# Shaping a nanobody against a Panacea-domain protein

The target is an antitoxin SocA-like Panacea domain-containing protein from cyanobacteria (Cyanophyceae).

Target sequence: MSDLKSIIKYIVSRYPKKTKLSKIRLIKIIYLADWRSAIVRGKQITSIKWKFGDCGLEPDVNIELPEKKDFGFLVEHLSLSQEDKEVLDHAMKTSAEKNWAEFVSIVYSTYPILNQNSSEAKEFDLIQLANLYKDMKNEQMQRDKTLFDTDFGIRLE

Starting nanobody: QVQLVESGGGLVQPGGRLRLSCAASGFTLSKANMQWYRQSPGTERELVAAIHAVGGFIDYGDSVKGRFTISRDNAKTTVYLEMNSLKPEDTATYYCSAIYNLRQYWGRGTQVTVSS

A model of the two together, with the target as the first chain:
């Protein structure tokens, strides 16, 4: 698992439109990176315990956007694996290429959020949910030759 | 079998209003994320409004915020888009979309034309 401070530094240094990077957008980018990592690698890149409650998507830690004067971090010394960078880059691209409402819709349509079975907000087990998601997608593919991927750009091909 | 059928489109003058309806069947409406998208010739399809299954959260595209209202009537299995203060740039084919059970479904669309 990567250090959250290094992840935030990576995002703020590499995000294409730095003036449009808000705290709320940062939180959603990190969530999508964790979710994609759970799907493709079987683990989160952070140790954040995510849930979806009355205020929407909630990390269990305080995430702060660094001051704009600090957006010029040198990334070569960050302790991030190439695999961590790949899921972060994918999440940032999704955020930058979509209007805000579509970006939020992608986040809220991820399996952990959409698959909630009770009114009670629960901490997500992203690893277990990724395994369930993959099992269900594989079943759908075997019954249906056409599959629409509505979850964060992963394709089962 | 999931089915989405849009209605309520038409020709309207600038400043006018329309109400689009999306009749949904074959799934539990309250468990789906429902969206309205639009597409004009020569542009990419864009999300206009979304009403989410969990928490009932609503989001709008910036260009329509304050003018359009999405709503859902689970008893009638229908999603609505109230469009007020219409502008020529709102001219597009409007599509209802549902995300349910790991799939995204689309209606055939309804044309909205705003012309003076």
């Amino acid at each position: 698992m990567s250090d959250l401070k290094s992840i935030i530094k990576y995002i703020v240094s590499r995000y294409p439109k730095k003036t449009k990077l808000s705290k709320i957008r940062l939180i959603k980018i990190i969530y999508l990176a964790d979710w994609r990592s759970a799907i493709v690698r079987g683990k989160q890149i952070t140790s954040i315990k995510w849930k979806f409650g009355d205020c929407g998507l909630e990390p269990d830690v305080n995430i702060e956007l660094p001051e704009k004067k600090d957006f010029g971090f040198l990334v070569e010394h960050l302790s991030l694996s190439q695999e961590d960078k790949e899921v972060l880059d994918h999440a940032m691209k999704t955020s930058a290429e979509k209007n805000w409402a579509e970006f939020v819709s992608i986040v809220y349509s991820t399996y952990p959020i959409l698959n909630q079975n009770s009114s009670e907000a629960k901490e997500f087990d992203l690893i277990q949910l990724a395994n369930l998601y993959k099992d269900m997608k594989n079943e759908q593919m075997q019954r249906d030759k056409t599959l629409f991927d509505t979850d964060f750009g992963i394709r089962l091909e | 079998q999931v089915q989405l059928v849009e209605s309520g489109g038409g020709l309207v003058q600038p400043g006018g209003r329309l109400r689009l309806s999306c009749a949904a069947s074959g799934f539990t409406l309250s468990k789906a994320n429902m969206q309205w998208y639009r597409q004009s010739p020569g542009t990419e399809r864009e999300l206009v409004a979304a009403i989410h299954a969990v928490g009932g959260f609503i989001d709008y595209g910036d260009s329509v915020k304050g003018r359009f209202t999405i709503s859902r009537d689970n008893a009638k299995t229908t999603v609505y888009l109230e469009m007020n203060s219409l502008k020529p740039e709102d001219t597009a084919t409007y599509y209802c979309s549902a995300i349910y059970n790991l799939r995204q479904y689309w209606g055939r669309g309804t044309q909205v034309t705003v012309s003076s």

The site includes a helical face running from target A101 to S109, neighbouring residues around F52 and L114, and another helical stretch from Y133 to D144. Numbering is sequential along each chain and follows no antibody scheme.

All structures and binding effects here are computed, and none has been measured. Each round changes the parent, the best nanobody so far, and is compared with it.

## Round 1

What happens when D59M + I99Y removes a charge from CDR2 and adds a ring to CDR3?

Result: Predicted affinity is far lower. M59 keeps the aspartate's contacts with target A101 and V104 and adds W100, while Y99 keeps target S109 and adds L114. These gains do not explain the drop, and the starting design remains the parent.

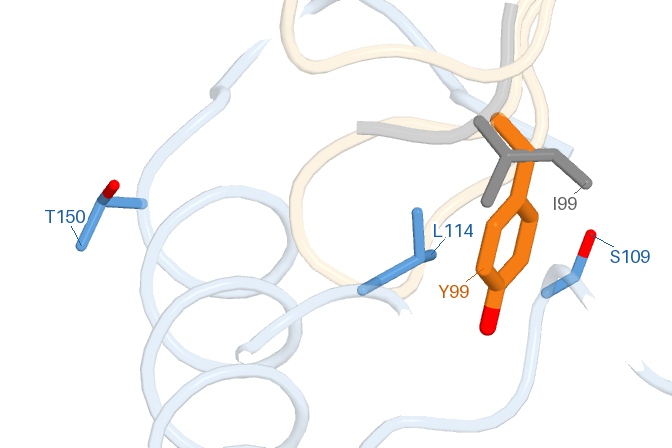
Binder I99Y beside target S109, L114 and T150, with the old side chain gray, the new one orange and the target blue. Throughout, dashed lines are the polar contacts of just the one model drawn; a bond that most other predictions lack is treated as absent in the text.

## Round 2

How does H52Y + I58T, both in CDR2, fare?

Result: Predicted affinity is about the same, so the parent stays. The histidine lay against target S105 and Y108; the larger tyrosine also reaches A101 and V104. Binder position 58 makes no lasting contact either way. The pose shifts, bringing new hydrogen bonds but breaking the one from binder N33 to the target Y108 backbone, so gains and losses may cancel.

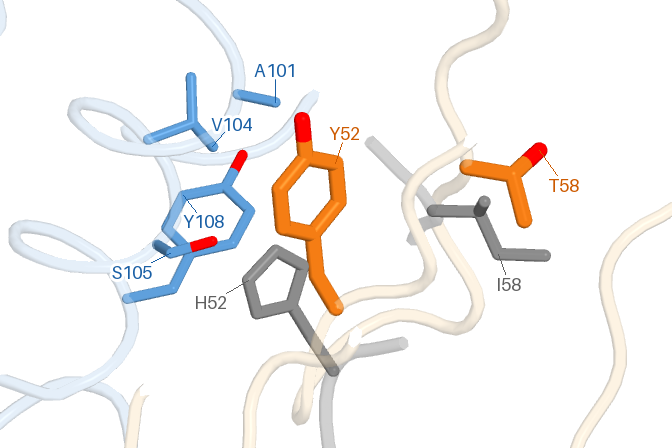
H52Y + I58T with target A101, V104, S105 and Y108.

## Round 3

What does L102Y + Q104K do in CDR3?

Result: The pair is predicted to weaken binding. L102 nestled among target Y111, Y133 and M136, whereas tyrosine trades Y133 for L114, perhaps fitting this hydrophobic patch less well. K104 loses the glutamine's faint contact with target F148.

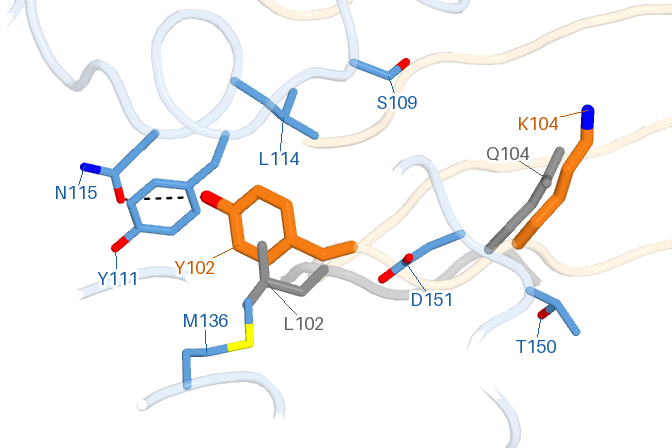
L102Y + Q104K with target Y111, L114 and M136.

## Round 4

Suppose that tyrosine comes with a glycine, as I99G + L102Y?

Result: Predicted affinity decreases sharply, and no reliable bound arrangement emerges. Glycine removes the side chain that rested on target S109 and may loosen CDR3, though its effect is not isolated.

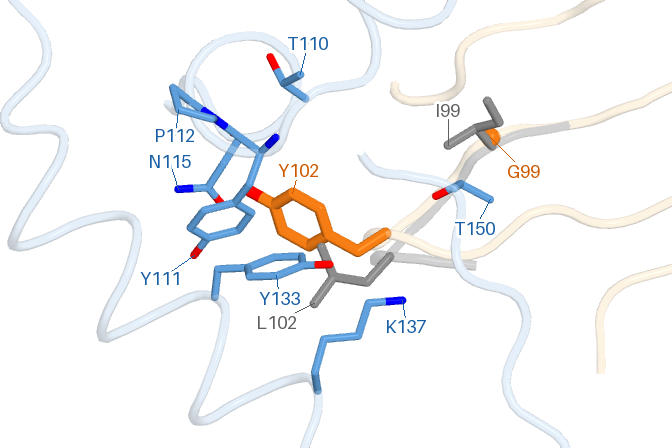
I99G + L102Y laid onto the parent's pose, near target Y111, Y133 and K137.

## Round 5

What would you expect from F57R + I99L?

Result: The variant greatly underperforms in silico and cannot be placed with confidence. F57, in CDR2, lay against target F52, G56 and Y108, a largely aromatic surface that probably suits charged arginine poorly. I99L, beside target S109, may also contribute.

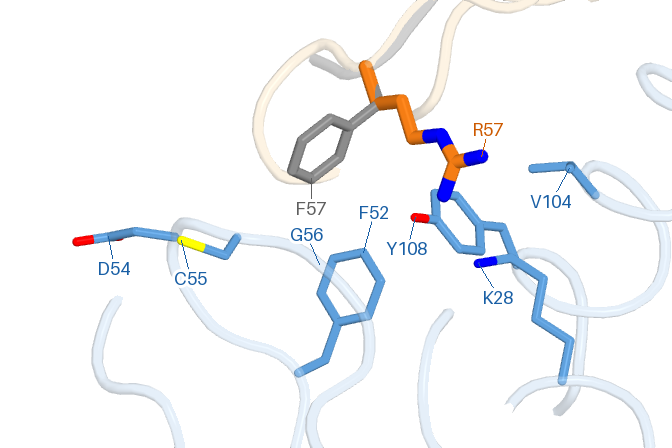
F57R laid onto the parent's pose, near target F52, G56 and Y108.

## Round 6

And Q35R + L102P, spanning CDR1 and CDR3?

Result: The predicted effect is strongly negative, with no dependable pose. Q35 only grazed target S105, and arginine may be hard to accommodate there. Proline constrains the backbone and shortens the side chain that reached target Y111, Y133 and M136.

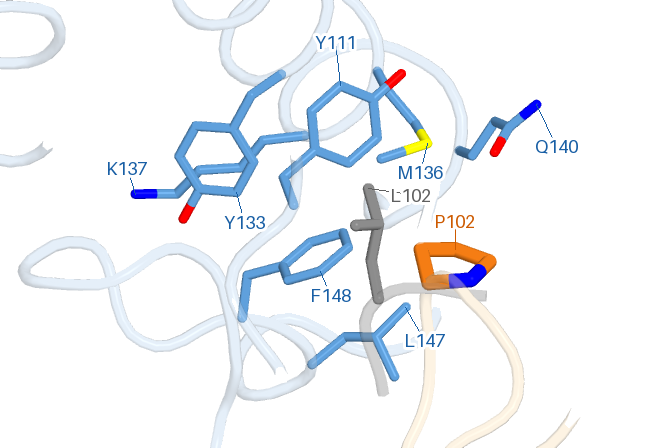
L102P with target Y111, Y133 and M136.

## Round 7

How much difference does N33D + I99V make?

Result: Predicted affinity is much lower, and the binding geometry is uncertain. N33, in CDR1, hydrogen-bonded to target S109 and the Y108 backbone. Aspartate has a similar shape but carries a charge and lacks the amide's donor group, which may disrupt those bonds. Valine also trims the side chain facing target S109.

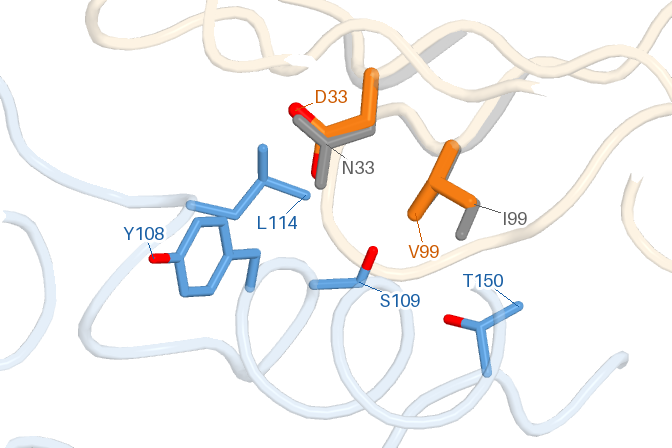
N33D + I99V laid onto the parent's pose, near target Y108, S109 and L114.

## Round 8

What if the methionine returns as D59M + Y100T?

Result: Predicted affinity increases, and this becomes the parent. M59 touches target A101 and V104 as aspartate did, but a nonpolar side chain plausibly suits them better. Neither tyrosine nor threonine at binder position 100 holds a steady contact. Since the changes come together, neither earns sole credit.

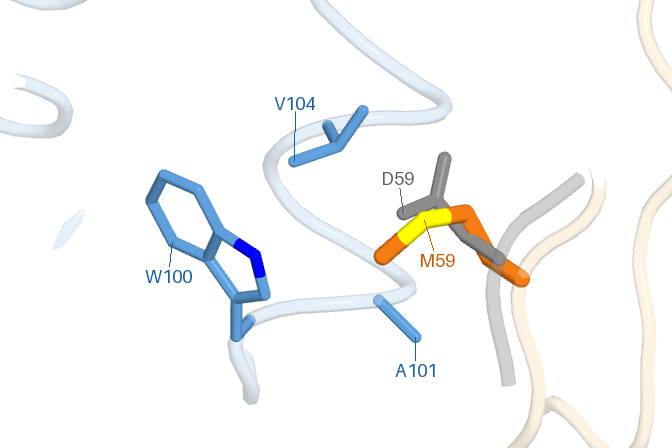
D59M with target W100, A101 and V104.

## Round 9

Where does N101D + Q104N in CDR3 lead?

Result: It underperforms the new parent in silico. Binder position 101 keeps its backbone hydrogen bond to target Q140, and position 104 has no lasting contact before or after. The added charge may be a cost, but the contacts offer no clear explanation.

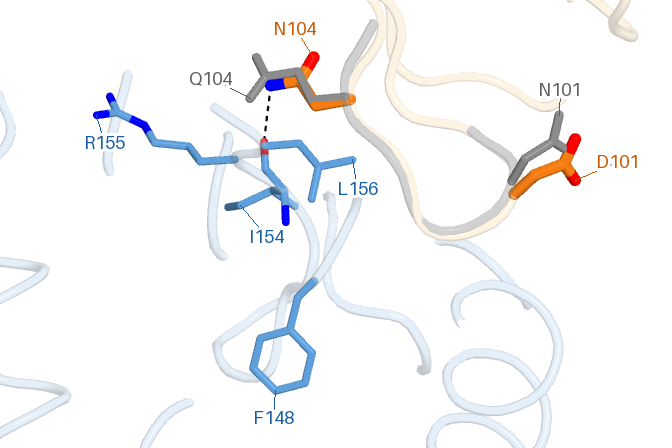
N101D + Q104N with target F148, I154, R155 and L156.

## Round 10

What comes of two branched aliphatic residues, H52V + L102I?

Result: They are predicted to strengthen binding, and both carry forward. V52 keeps target Y108 and gives up S105, which binder M59 now touches. I102 retains target Y133, M136 and K137 and exchanges Y111 for Q140. Backbone hydrogen bonds to target K137 and Q140 disappear, so a better nonpolar fit may outweigh them.

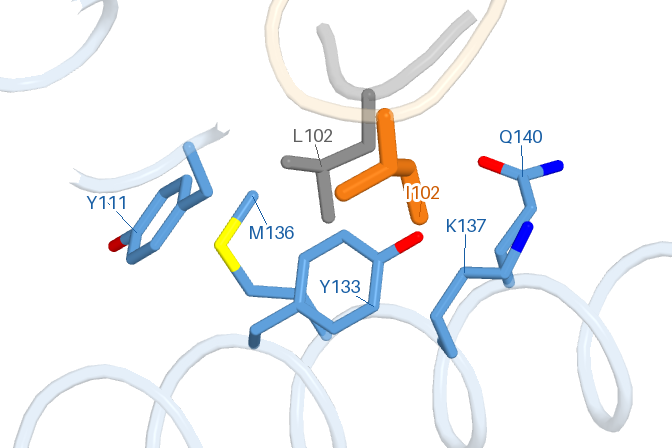
L102I with target Y111, Y133, M136, K137 and Q140.

## Round 11

How does CDR3 respond to I99Y + N101L + R103Y?

Result: Predicted affinity is higher, making this the parent. Y99 rests on target S109, which isoleucine only brushed in the previous parent. L101 replaces asparagine's glancing contacts with packing against target Y111, L114 and N115, plausibly burying more nonpolar surface. Y103 stays on target Q140 and swaps the salt bridge to D144 for a hydrogen bond. Binder framework Y37 also gains a hydrogen bond to target E102. I99Y was part of the loss in round 1, so its value may depend on the residues around it.

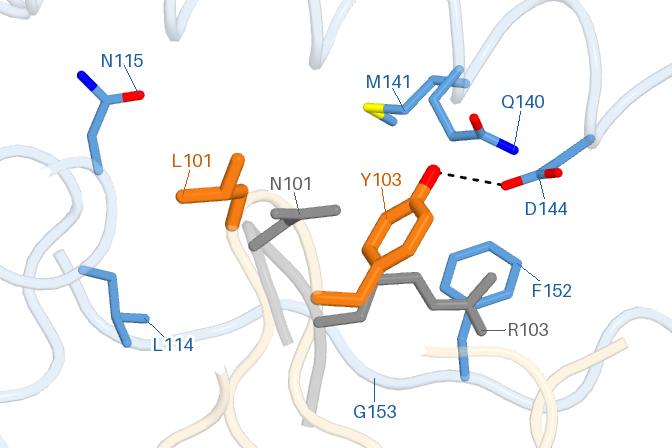
N101L + R103Y with target L114, N115, Q140 and D144.

## Round 12

What follows when N33F + Y99F + Y103V makes each site less polar?

Result: Predicted affinity decreases steeply, and the pose shifts. F33 touches target Y108 and S109 but cannot reproduce asparagine's hydrogen bonds. V103 loses the bond to target D144 and scarcely reaches Q140. F99 keeps target S109, while binder Y37 leaves target E102. The lost polar pairings are a likely cost.

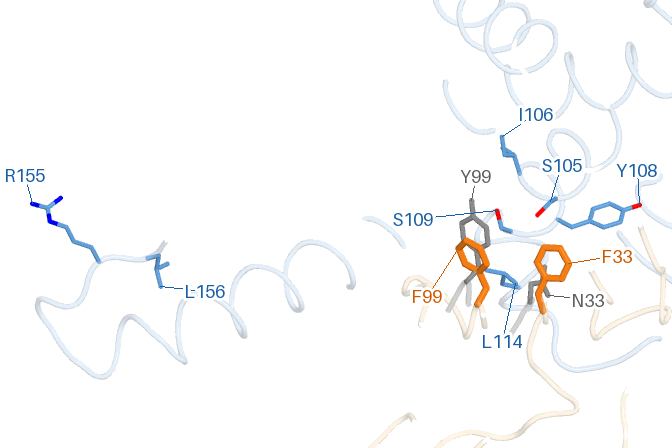
N33F + Y99F with target S105, Y108, S109 and L114.

## Round 13

What about exchanging aromatic rings through F57I + Y99R + Y103L?

Result: This is predicted to weaken binding greatly. I57 keeps target Y108 but loses F52 and G56. L103 still meets target Q140 but cannot hydrogen-bond to D144, and R99 brings a charge against target S109. Any of these could contribute.

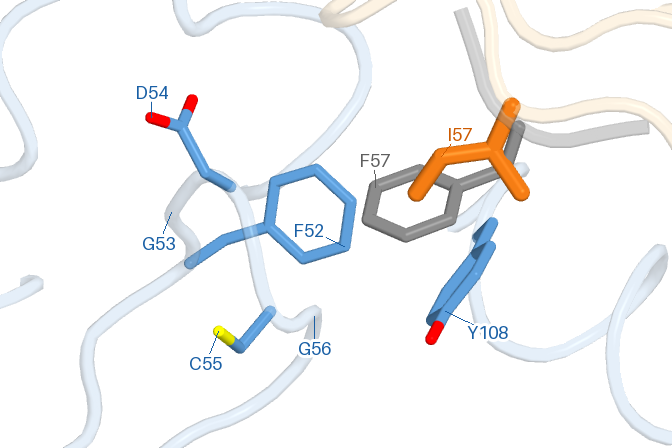
F57I with target F52, G56 and Y108.

## Round 14

How does an acidic run, Y99D + T100D + L101E, compare?

Result: Predicted affinity is far lower, with no trustworthy pose. In the parent this stretch covers target S109, Y111, L114 and N115, all uncharged. Adjacent carboxylates would probably be costly to bury there and may repel each other.

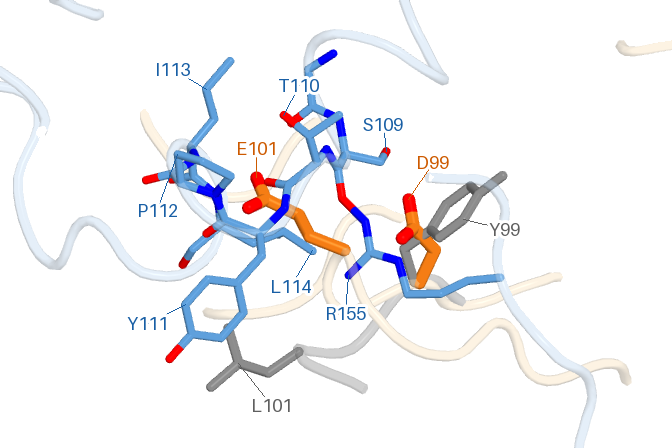
Y99D + L101E laid onto the parent's pose, near target S109, Y111 and L114.

## Round 15

What does F57M + Y99I bring?

Result: The predicted effect is negative. Methionine holds target Y108 but loses the ring's contacts with F52 and G56, suggesting that hydrophobicity alone is insufficient. I99 touches target S109 and L114, while binder Y37 loses its hold on target E102.

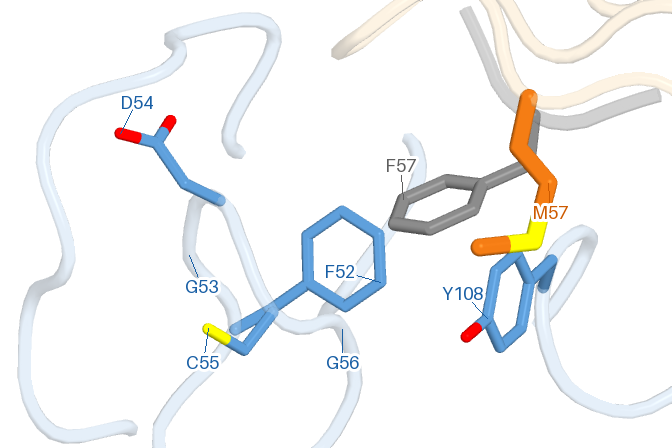
F57M with target F52, G56 and Y108.

## Round 16

And if the same positions take F57Y + Y99L?

Result: The variant underperforms in silico by a wide margin. Y57 keeps phenylalanine's contacts and adds hydrogen bonds to the backbone of target G53, D54 and G56. L99 stays on target S109, but binder Y37 again loses target E102. Burying the new hydroxyl or removing Y99's ring may be costly; extra hydrogen bonds do not guarantee a better prediction.

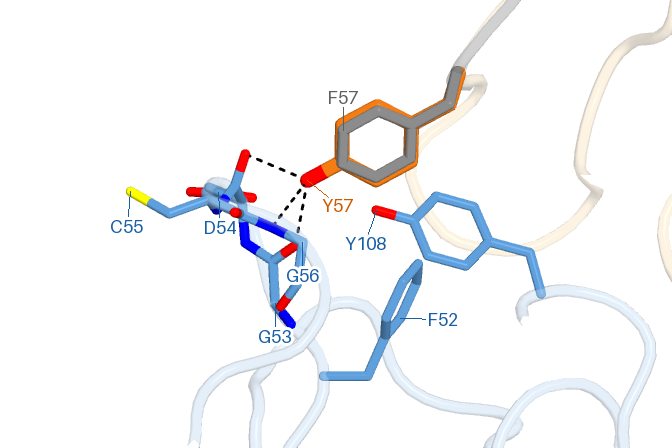
F57Y with target F52, G53, D54, G56 and Y108.

## What the target wants

The best design is that of round 11, with far higher predicted affinity than the start and a confidently modelled interface. It carries H52V + D59M + I99Y + Y100T + N101L + L102I + R103Y.

Final nanobody: QVQLVESGGGLVQPGGRLRLSCAASGFTLSKANMQWYRQSPGTERELVAAIVAVGGFIMYGDSVKGRFTISRDNAKTTVYLEMNSLKPEDTATYYCSAYTLIYQYWGRGTQVTVSS

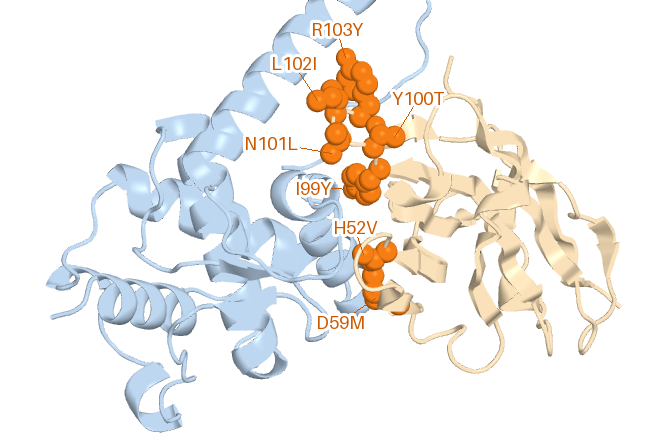
The final complex, with the target pale blue, the binder pale orange and side chains that differ from the start as orange spheres.

The predictions favor nonpolar packing around a few well-placed polar groups, although every change was tested alongside others. In CDR1 and CDR2, they favor the N33 amide bonding to target Y108 and S109, a compact V52 on target Y108, the F57 ring across target F52, G56 and Y108, and a nonpolar M59 over target A101 and V104. Binder framework Y37 and L47 meet target E102.

In CDR3, they favor Y99 on target S109 in the company of the other retained changes, aliphatic L101 against target Y111 and L114, branched I102 against target Y133 and M136, and a side chain such as Y103 that can bond to target D144. They argue against replacing binder N33 or F57, putting tyrosine or proline at 102, and placing acidic residues across 99 to 101.